# Side-chain replacements in a minibinder for a PIN domain protein

Target, a PIN domain-containing protein from Methanomicrobia (possibly one domain of it): MIYRRRKGMIIFDASSIIYLLREAYFPRAFGISKKHGYDLAITEKVYDELEKNPETFNLLNSCKDFLVIHNVDEQCISRISKRYPWLHEGEISVLCACMEKEKSGENYKCIINEIAEQLSSRFGIKANGTIDLLLGQRE

Starting design, a 64-residue minibinder: PSPRFRRKLAFLLSLLRAFRTAFLNDADDDEDEGLSEAAKRARKEASFNEFADDLLTEFVRVNQ

The predicted pose of the binder on its target:
């Protein structure tokens, strides 16, 4: 496998990363992303959310050496949660991580649910929405 | 193909849709110097297509 030059980070919310790992997961997902120059990432808050469910925690634990856990600015989370109290902390933390990347000029991709994506322009970030697949699985 | 396979494929295609948009929103590469905007977009589409083809190939392999 030939790894390309590092092109940046793909930052996921909880439903998107679990979908990649569970429903579309194949053992090579991380190798494929690295071949194309990308690190797959979630935030600390998304990690904490998934850690509460044993099935998702076991899945995360199996790939923890390959998955980047991005730190978050608690001040950013606090500010956004006051303005948009209906957003989950995991989603807010992903928005904050992407805002940090925009500010630093680092390349990144943001894969989050469609609701949070619709607000992304208000934060000056490039977000790309998916349907919330965890809700579909729970039902 | 089975109903489970079709459901998994539909979810994967939804995820790839989000990836495609993300790839097209990528910043220009240093190698894009001198390229038209159309050529830059074509490079980003090709990058997405290579990534997506790898994911789909592995998806089919795992679900056979």

The starting binder met the target with two helices. Helix 1 lay across a largely hydrophobic surface formed by target Tyr19, Leu20 and Leu133 on helices and Ile10 and Tyr38 on strands. Helix 2 covered target Phe26 and Ile32, bordered by Arg28, Lys35 and His36.

All structures and outcomes here are computed predictions, untested by experiment. Each design was made from, and compared with, the best one so far, called the parent.

## 1. R7K/K8Y/F23V

R7K/K8Y/F23V, all in helix 1, was predicted to bind worse than the start. In the parent, binder Arg7 had no steady partner, Lys8 grazed target Glu23, and binder Phe23 rested against target Tyr38. Losing that aromatic pairing may have mattered, but the variant could not be placed reliably.

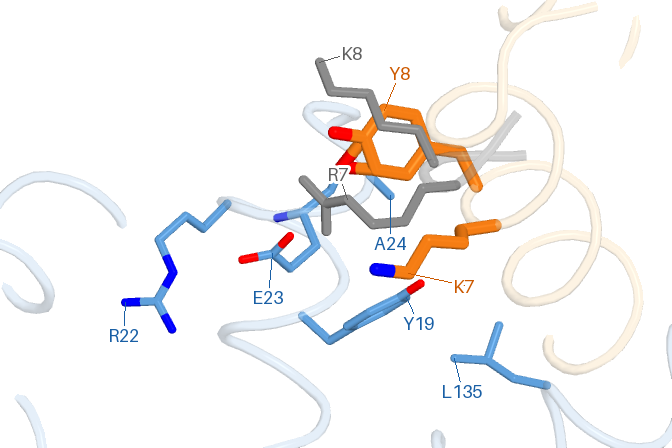
K8Y and R7K near target Tyr19, Arg22 and Glu23, with old side chains gray, new ones orange and target residues blue. Throughout, dashed lines are the polar contacts of just the one model drawn; the text counts only contacts that most of the models share.

## 2. A18Q/F19V/F23I

With A18Q/F19V/F23I, predicted affinity fell. Binder Ala18 had only skimmed target Ile111 and Asn128, while binder Phe19 and Phe23 had covered target Ile10 and Tyr38, respectively. No dependable binding mode emerged, perhaps because smaller, branched side chains could not stand in for the rings.

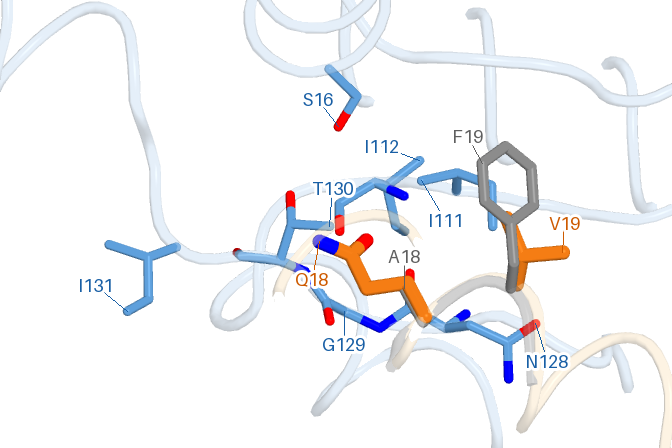
A18Q and F19V laid onto the parent's pose, near target Ser16, Ile111 and Asn128.

## 3. K8Y/F11V/F19K

K8Y/F11V/F19K was predicted to bind far worse. Besides enlarging binder residue 8, it removed the Phe11 ring from target Tyr19 and Leu133 and put a charge where binder Phe19 had met target Ile10. Both changes plausibly suited this hydrophobic surface poorly, though the variant's placement was uncertain.

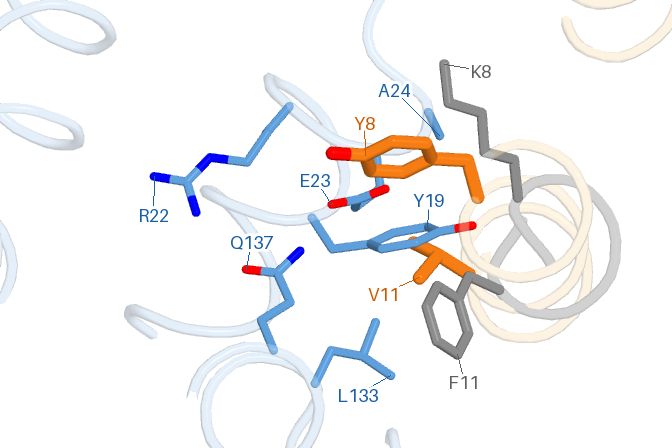
F11V and K8Y overlaid on the parent's pose, near target Tyr19, Glu23 and Leu133.

## 4. N25H/D54E/L55M

N25H/D54E/L55M was predicted to stabilize the complex and became the parent. In helix 2, Glu54 kept the aspartate's contact with target Ile32, salt bridge to Lys35 and hydrogen bond to His36. Binder Met55 retained target Phe26 and Ile32 and also reached Ala29. Binder His25 had no steady partner, where asparagine had brushed target Lys126.

Elsewhere, binder Phe19 gained target Tyr38, and binder Phe23 gained target Gly8 and Met9. The flexible methionine may have fitted better than leucine, but no replacement was tested alone.

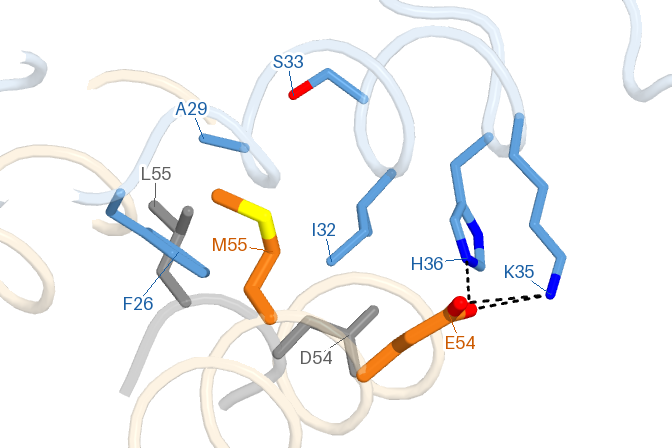
D54E and L55M beside target Phe26, Ala29, Ile32, Lys35 and His36.

## 5. K8W

Predicted affinity fell with K8W. Like lysine, the tryptophan lay against target Glu23 and Ala24, and it added a hydrogen bond to the Glu23 backbone. However, the backbone of binder Ala27 lost its hydrogen bond to target Arg5, suggesting that bulk here carried a cost elsewhere.

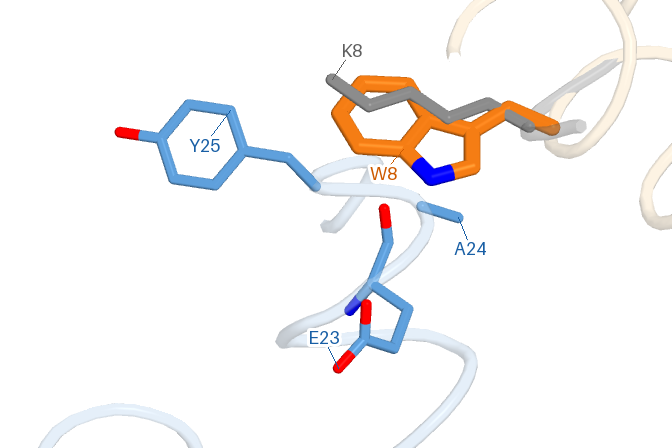
K8W beside target Glu23, Ala24 and Tyr25.

## 6. F59D

F59D was predicted to destabilize the complex greatly. Binder Phe59 in helix 2 had pressed against target Phe26, which aspartate scarcely reached. Binder Phe11 gained target Ala24, but the hydrogen bond to target Arg5 was again lost. A short, charged side chain was probably a poor cover for the target's aromatic ring.

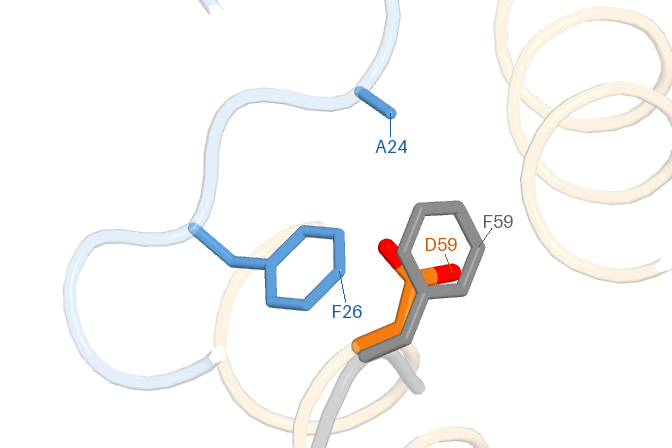
F59D beside target Ala24 and Phe26.

## 7. F11Y/A18N/E58L

F11Y/A18N/E58L was predicted to bind far worse. It added polarity at binder Phe11, which had faced target Tyr19 and Leu20, and at the lightly engaged binder Ala18. It also removed the charge pairing binder Glu58 with target Arg28. Without a reliable model of the complex, these possible costs could not be separated.

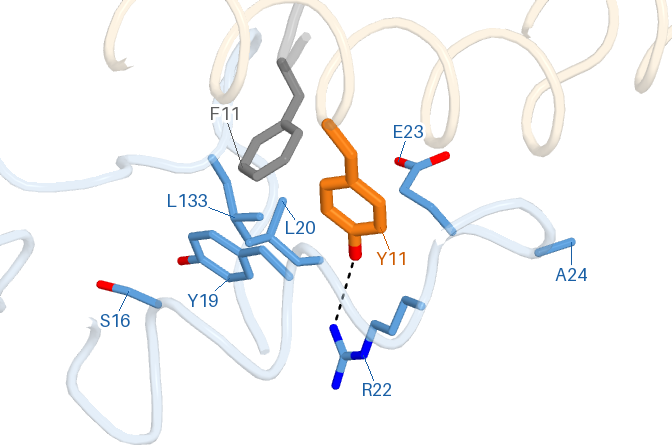
F11Y near target Ser16, Tyr19, Leu20 and Leu133.

## 8. A18W

With A18W, predicted affinity fell sharply. Alanine had only grazed target Lys109 and Asn128, whereas tryptophan engaged both, plus Ile111 and Leu133. The binder shifted: its Asp26 gained a hydrogen bond to target Tyr38, but its Leu15 left target Phe12 and its Phe23 left target Gly8 and Met9. The large ring seems to have wedged helix 1 out of place.

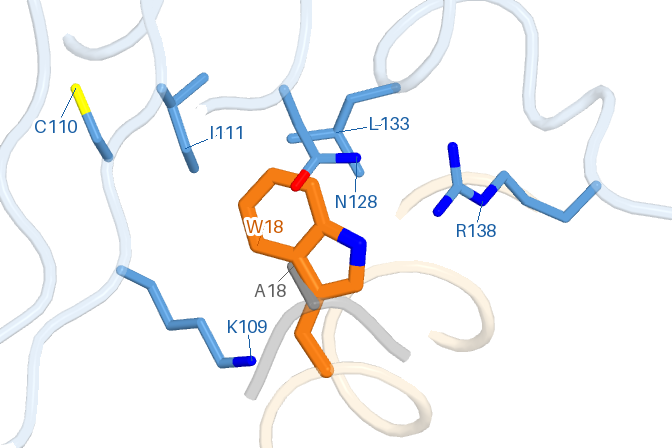
A18W among target Lys109, Ile111, Asn128 and Leu133.

## 9. A22L

A22L was predicted to bind better and was carried forward. Alanine, late in helix 1, had contacted only target Lys109. Leucine also reached target Ile10, Tyr38, Asn107 and Tyr108, with a backbone hydrogen bond to Asn107, while binder Phe19 gained target Ser33. Filling this largely nonpolar recess apparently outweighed binder Phe23 losing target Gly8, Met9 and Ile10.

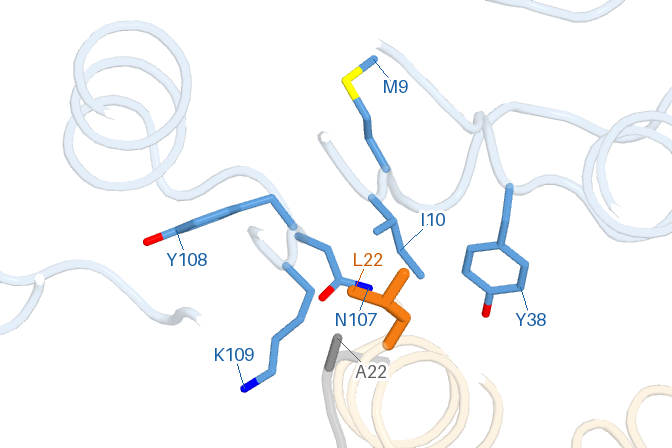
A22L among target Ile10, Tyr38, Asn107, Tyr108 and Lys109.

## 10. A18Q

A18Q left predicted affinity about the same and was not kept. Glutamine preserved alanine's contact with target Lys109, added a hydrogen bond to it and reached Asn128. Such polar contacts may only have repaid the cost of displacing water, while the flexible chain avoided the disruption seen with tryptophan.

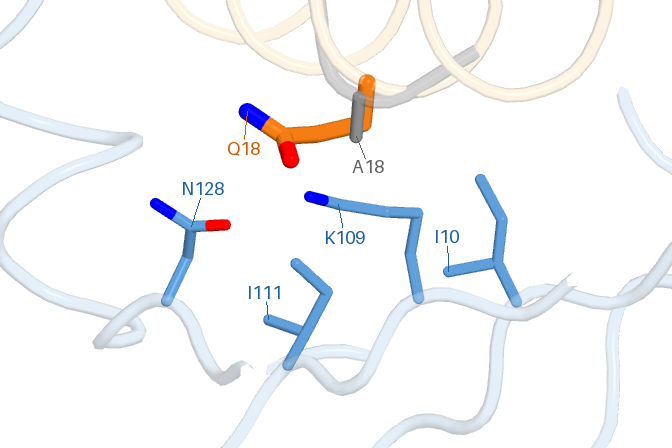
A18Q near target Lys109, Ile111 and Asn128.

## 11. L15R/R17L/F51I

L15R/R17L/F51I was predicted to destabilize the complex severely. Binder Leu15 had sat against target Phe12, and binder Phe51 against target Ile32 and His36, while binder Arg17 had no steady partner. A charge in the hydrophobic face and a lost ring were both plausible causes, but the variant had no trustworthy placement.

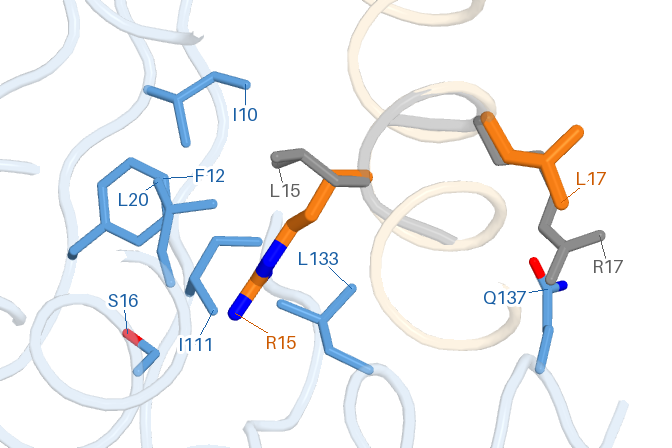
L15R and R17L laid onto the parent's pose, near target Ile10, Phe12, Leu20 and Leu133.

## 12. F19S

Predicted affinity fell steeply with F19S. Binder Phe19 had spanned target Ile10, Ser33, Tyr38 and Leu40, whereas serine made only faint contact with Ile10. The small polar group probably left a hydrophobic pocket empty. This single replacement also suggested that losing Phe19 had contributed to the outcomes of designs 2 and 3.

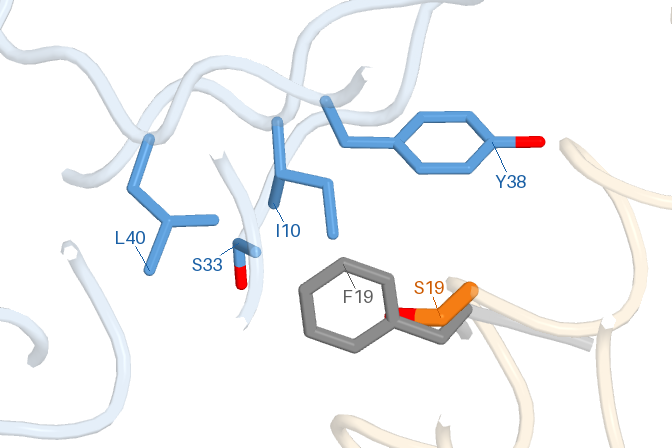
F19S facing target Ile10, Ser33, Tyr38 and Leu40.

## 13. L22W

L22W was predicted to bind far worse. Tryptophan kept most of leucine's neighbours and added target Gly8 and Met9, but lost Asn107 and the backbone hydrogen bond to it. Binder Leu15, Phe19 and Asp26 also lost their packing against target Phe12, Leu40 and Lys7, respectively. The recess appeared to suit a medium side chain, with alanine too small and tryptophan too large.

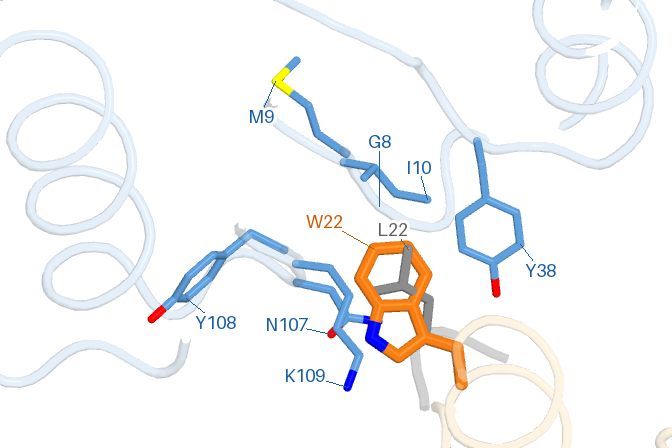
L22W among target Gly8, Met9, Ile10, Tyr38 and Asn107.

## 14. K8Y/F19I/F59W

K8Y/F19I/F59W brought a large fall in predicted affinity. Binder Tyr8 added contact with target Tyr19 and a further hydrogen bond to Glu23. Binder Trp59 stayed on target Phe26 and bonded to the target Ala24 backbone, which binder Asn63 released. Binder Ile19 kept target Ile10 but lost Ser33, Tyr38 and Leu40. That retreat resembled F19S and may explain the fall, though the other replacements could share the blame.

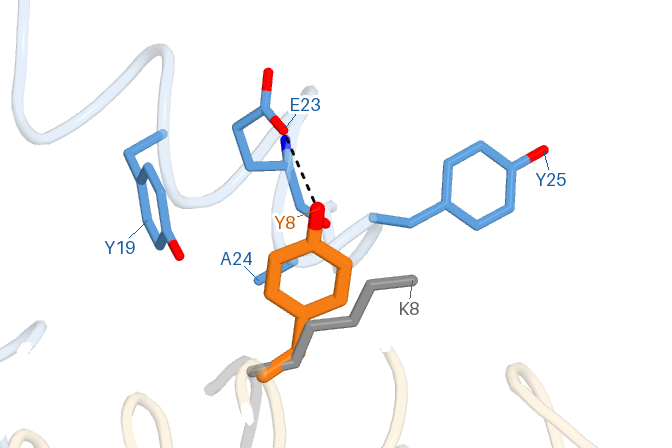
K8Y beside target Tyr19, Glu23 and Ala24.

## 15. R17E

R17E was predicted to bind about as well as the parent, which was retained. Neither arginine nor glutamate made a lasting target contact from this helix 1 position, which probably explains why reversing the charge mattered so little.

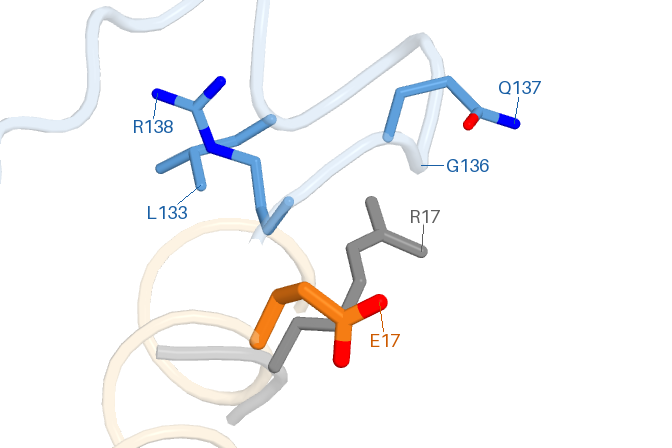
R17E with target Leu133, Gln137 and Arg138.

## 16. K8A

Predicted affinity rose with K8A, making it the parent. Alanine kept target Ala24 but gave up lysine's contact with target Glu23, including the hydrogen bond to its backbone. Meanwhile, binder Arg4 gained a hydrogen bond to the target Arg22 backbone and settled against Tyr25, and binder Leu15 reached target Ile10. A small residue may have let helix 1 seat more closely, consistent with the opposite result for K8W.

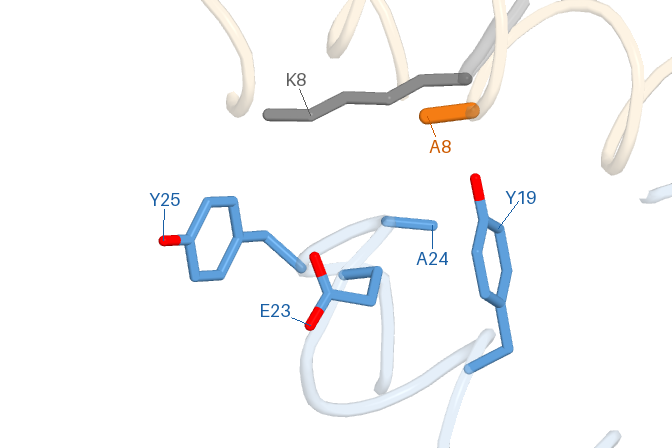
K8A near target Glu23, Ala24 and Tyr25.

## 17. R4I

R4I was predicted to destabilize the complex. Early in helix 1, arginine had formed a salt bridge with target Glu23 and hydrogen bonds to Tyr25 and the Arg22 backbone. Isoleucine cannot supply these interactions and found no steady partner, the likely reason for the decline. Binder Val62 gained target Phe26, but binder Asn63 lost its bond to target Ala24.

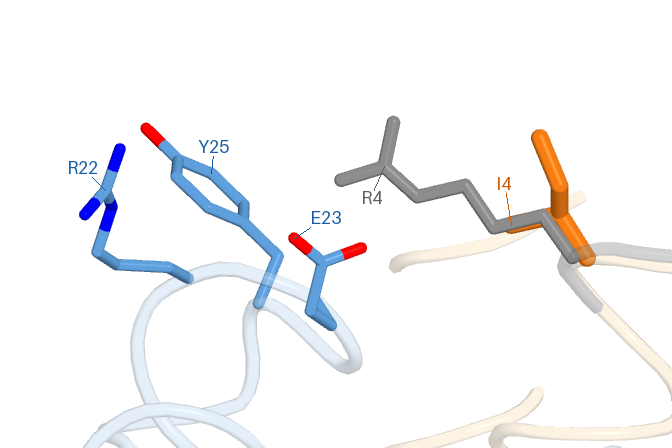
R4I beside target Arg22, Glu23 and Tyr25.

## 18. F11L

F11L was predicted to bind worse. Leucine kept target Tyr19 and Leu133 but traded Leu20 for Glu23 and Ala24. Binder Leu15 picked up target Leu20, and binder Arg7 took over the salt bridge to target Glu23 from binder Arg4, which also lost target Tyr25. The phenyl ring may therefore have helped position the start of the helix.

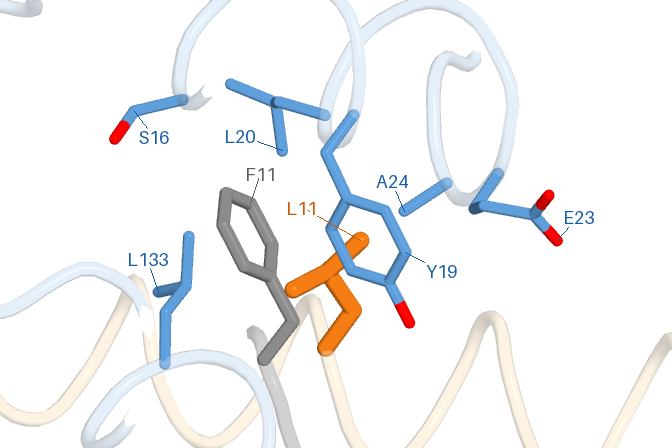
F11L among target Tyr19, Leu20, Glu23, Ala24 and Leu133.

## The best design and what the target favors

Design 16 was best overall, carrying K8A/A22L/N25H/D54E/L55M. It was predicted to bind far better than the start, with a confidently modelled interface.

Its sequence: PSPRFRRALAFLLSLLRAFRTLFLHDADDDEDEGLSEAAKRARKEASFNEFADEMLTEFVRVNQ

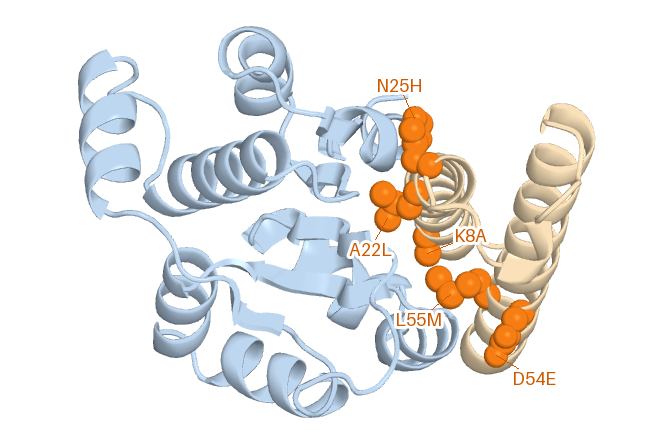
The whole final complex, with the target pale blue, the binder pale orange and side chains that differ from the start as orange spheres.

On binder helix 1, the predictions favored closely fitted hydrophobic side chains: Phe19 in the pocket around target Ile10 and Leu40, binder Leu22 between target Tyr38 and Tyr108, and binder Phe11 over target Tyr19 and Leu20. Near target Glu23, they favored arginine at binder position 4 and a small alanine at position 8.

On helix 2, they favored Phe59 against target Phe26. Binder Phe51 and Met55 covered target Ile32, and binder Glu54 and Glu58 paired with target Lys35 and Arg28, although these positions, like binder Leu15, were varied only in combinations.

Binder position 17 tolerated charge reversal, and position 18 accepted glutamine. The predictions disfavored tryptophan at 8, 18 or 22 despite its added contacts, loss of the arginine at 4, and small polar or charged residues in place of the rings at 19 and 59.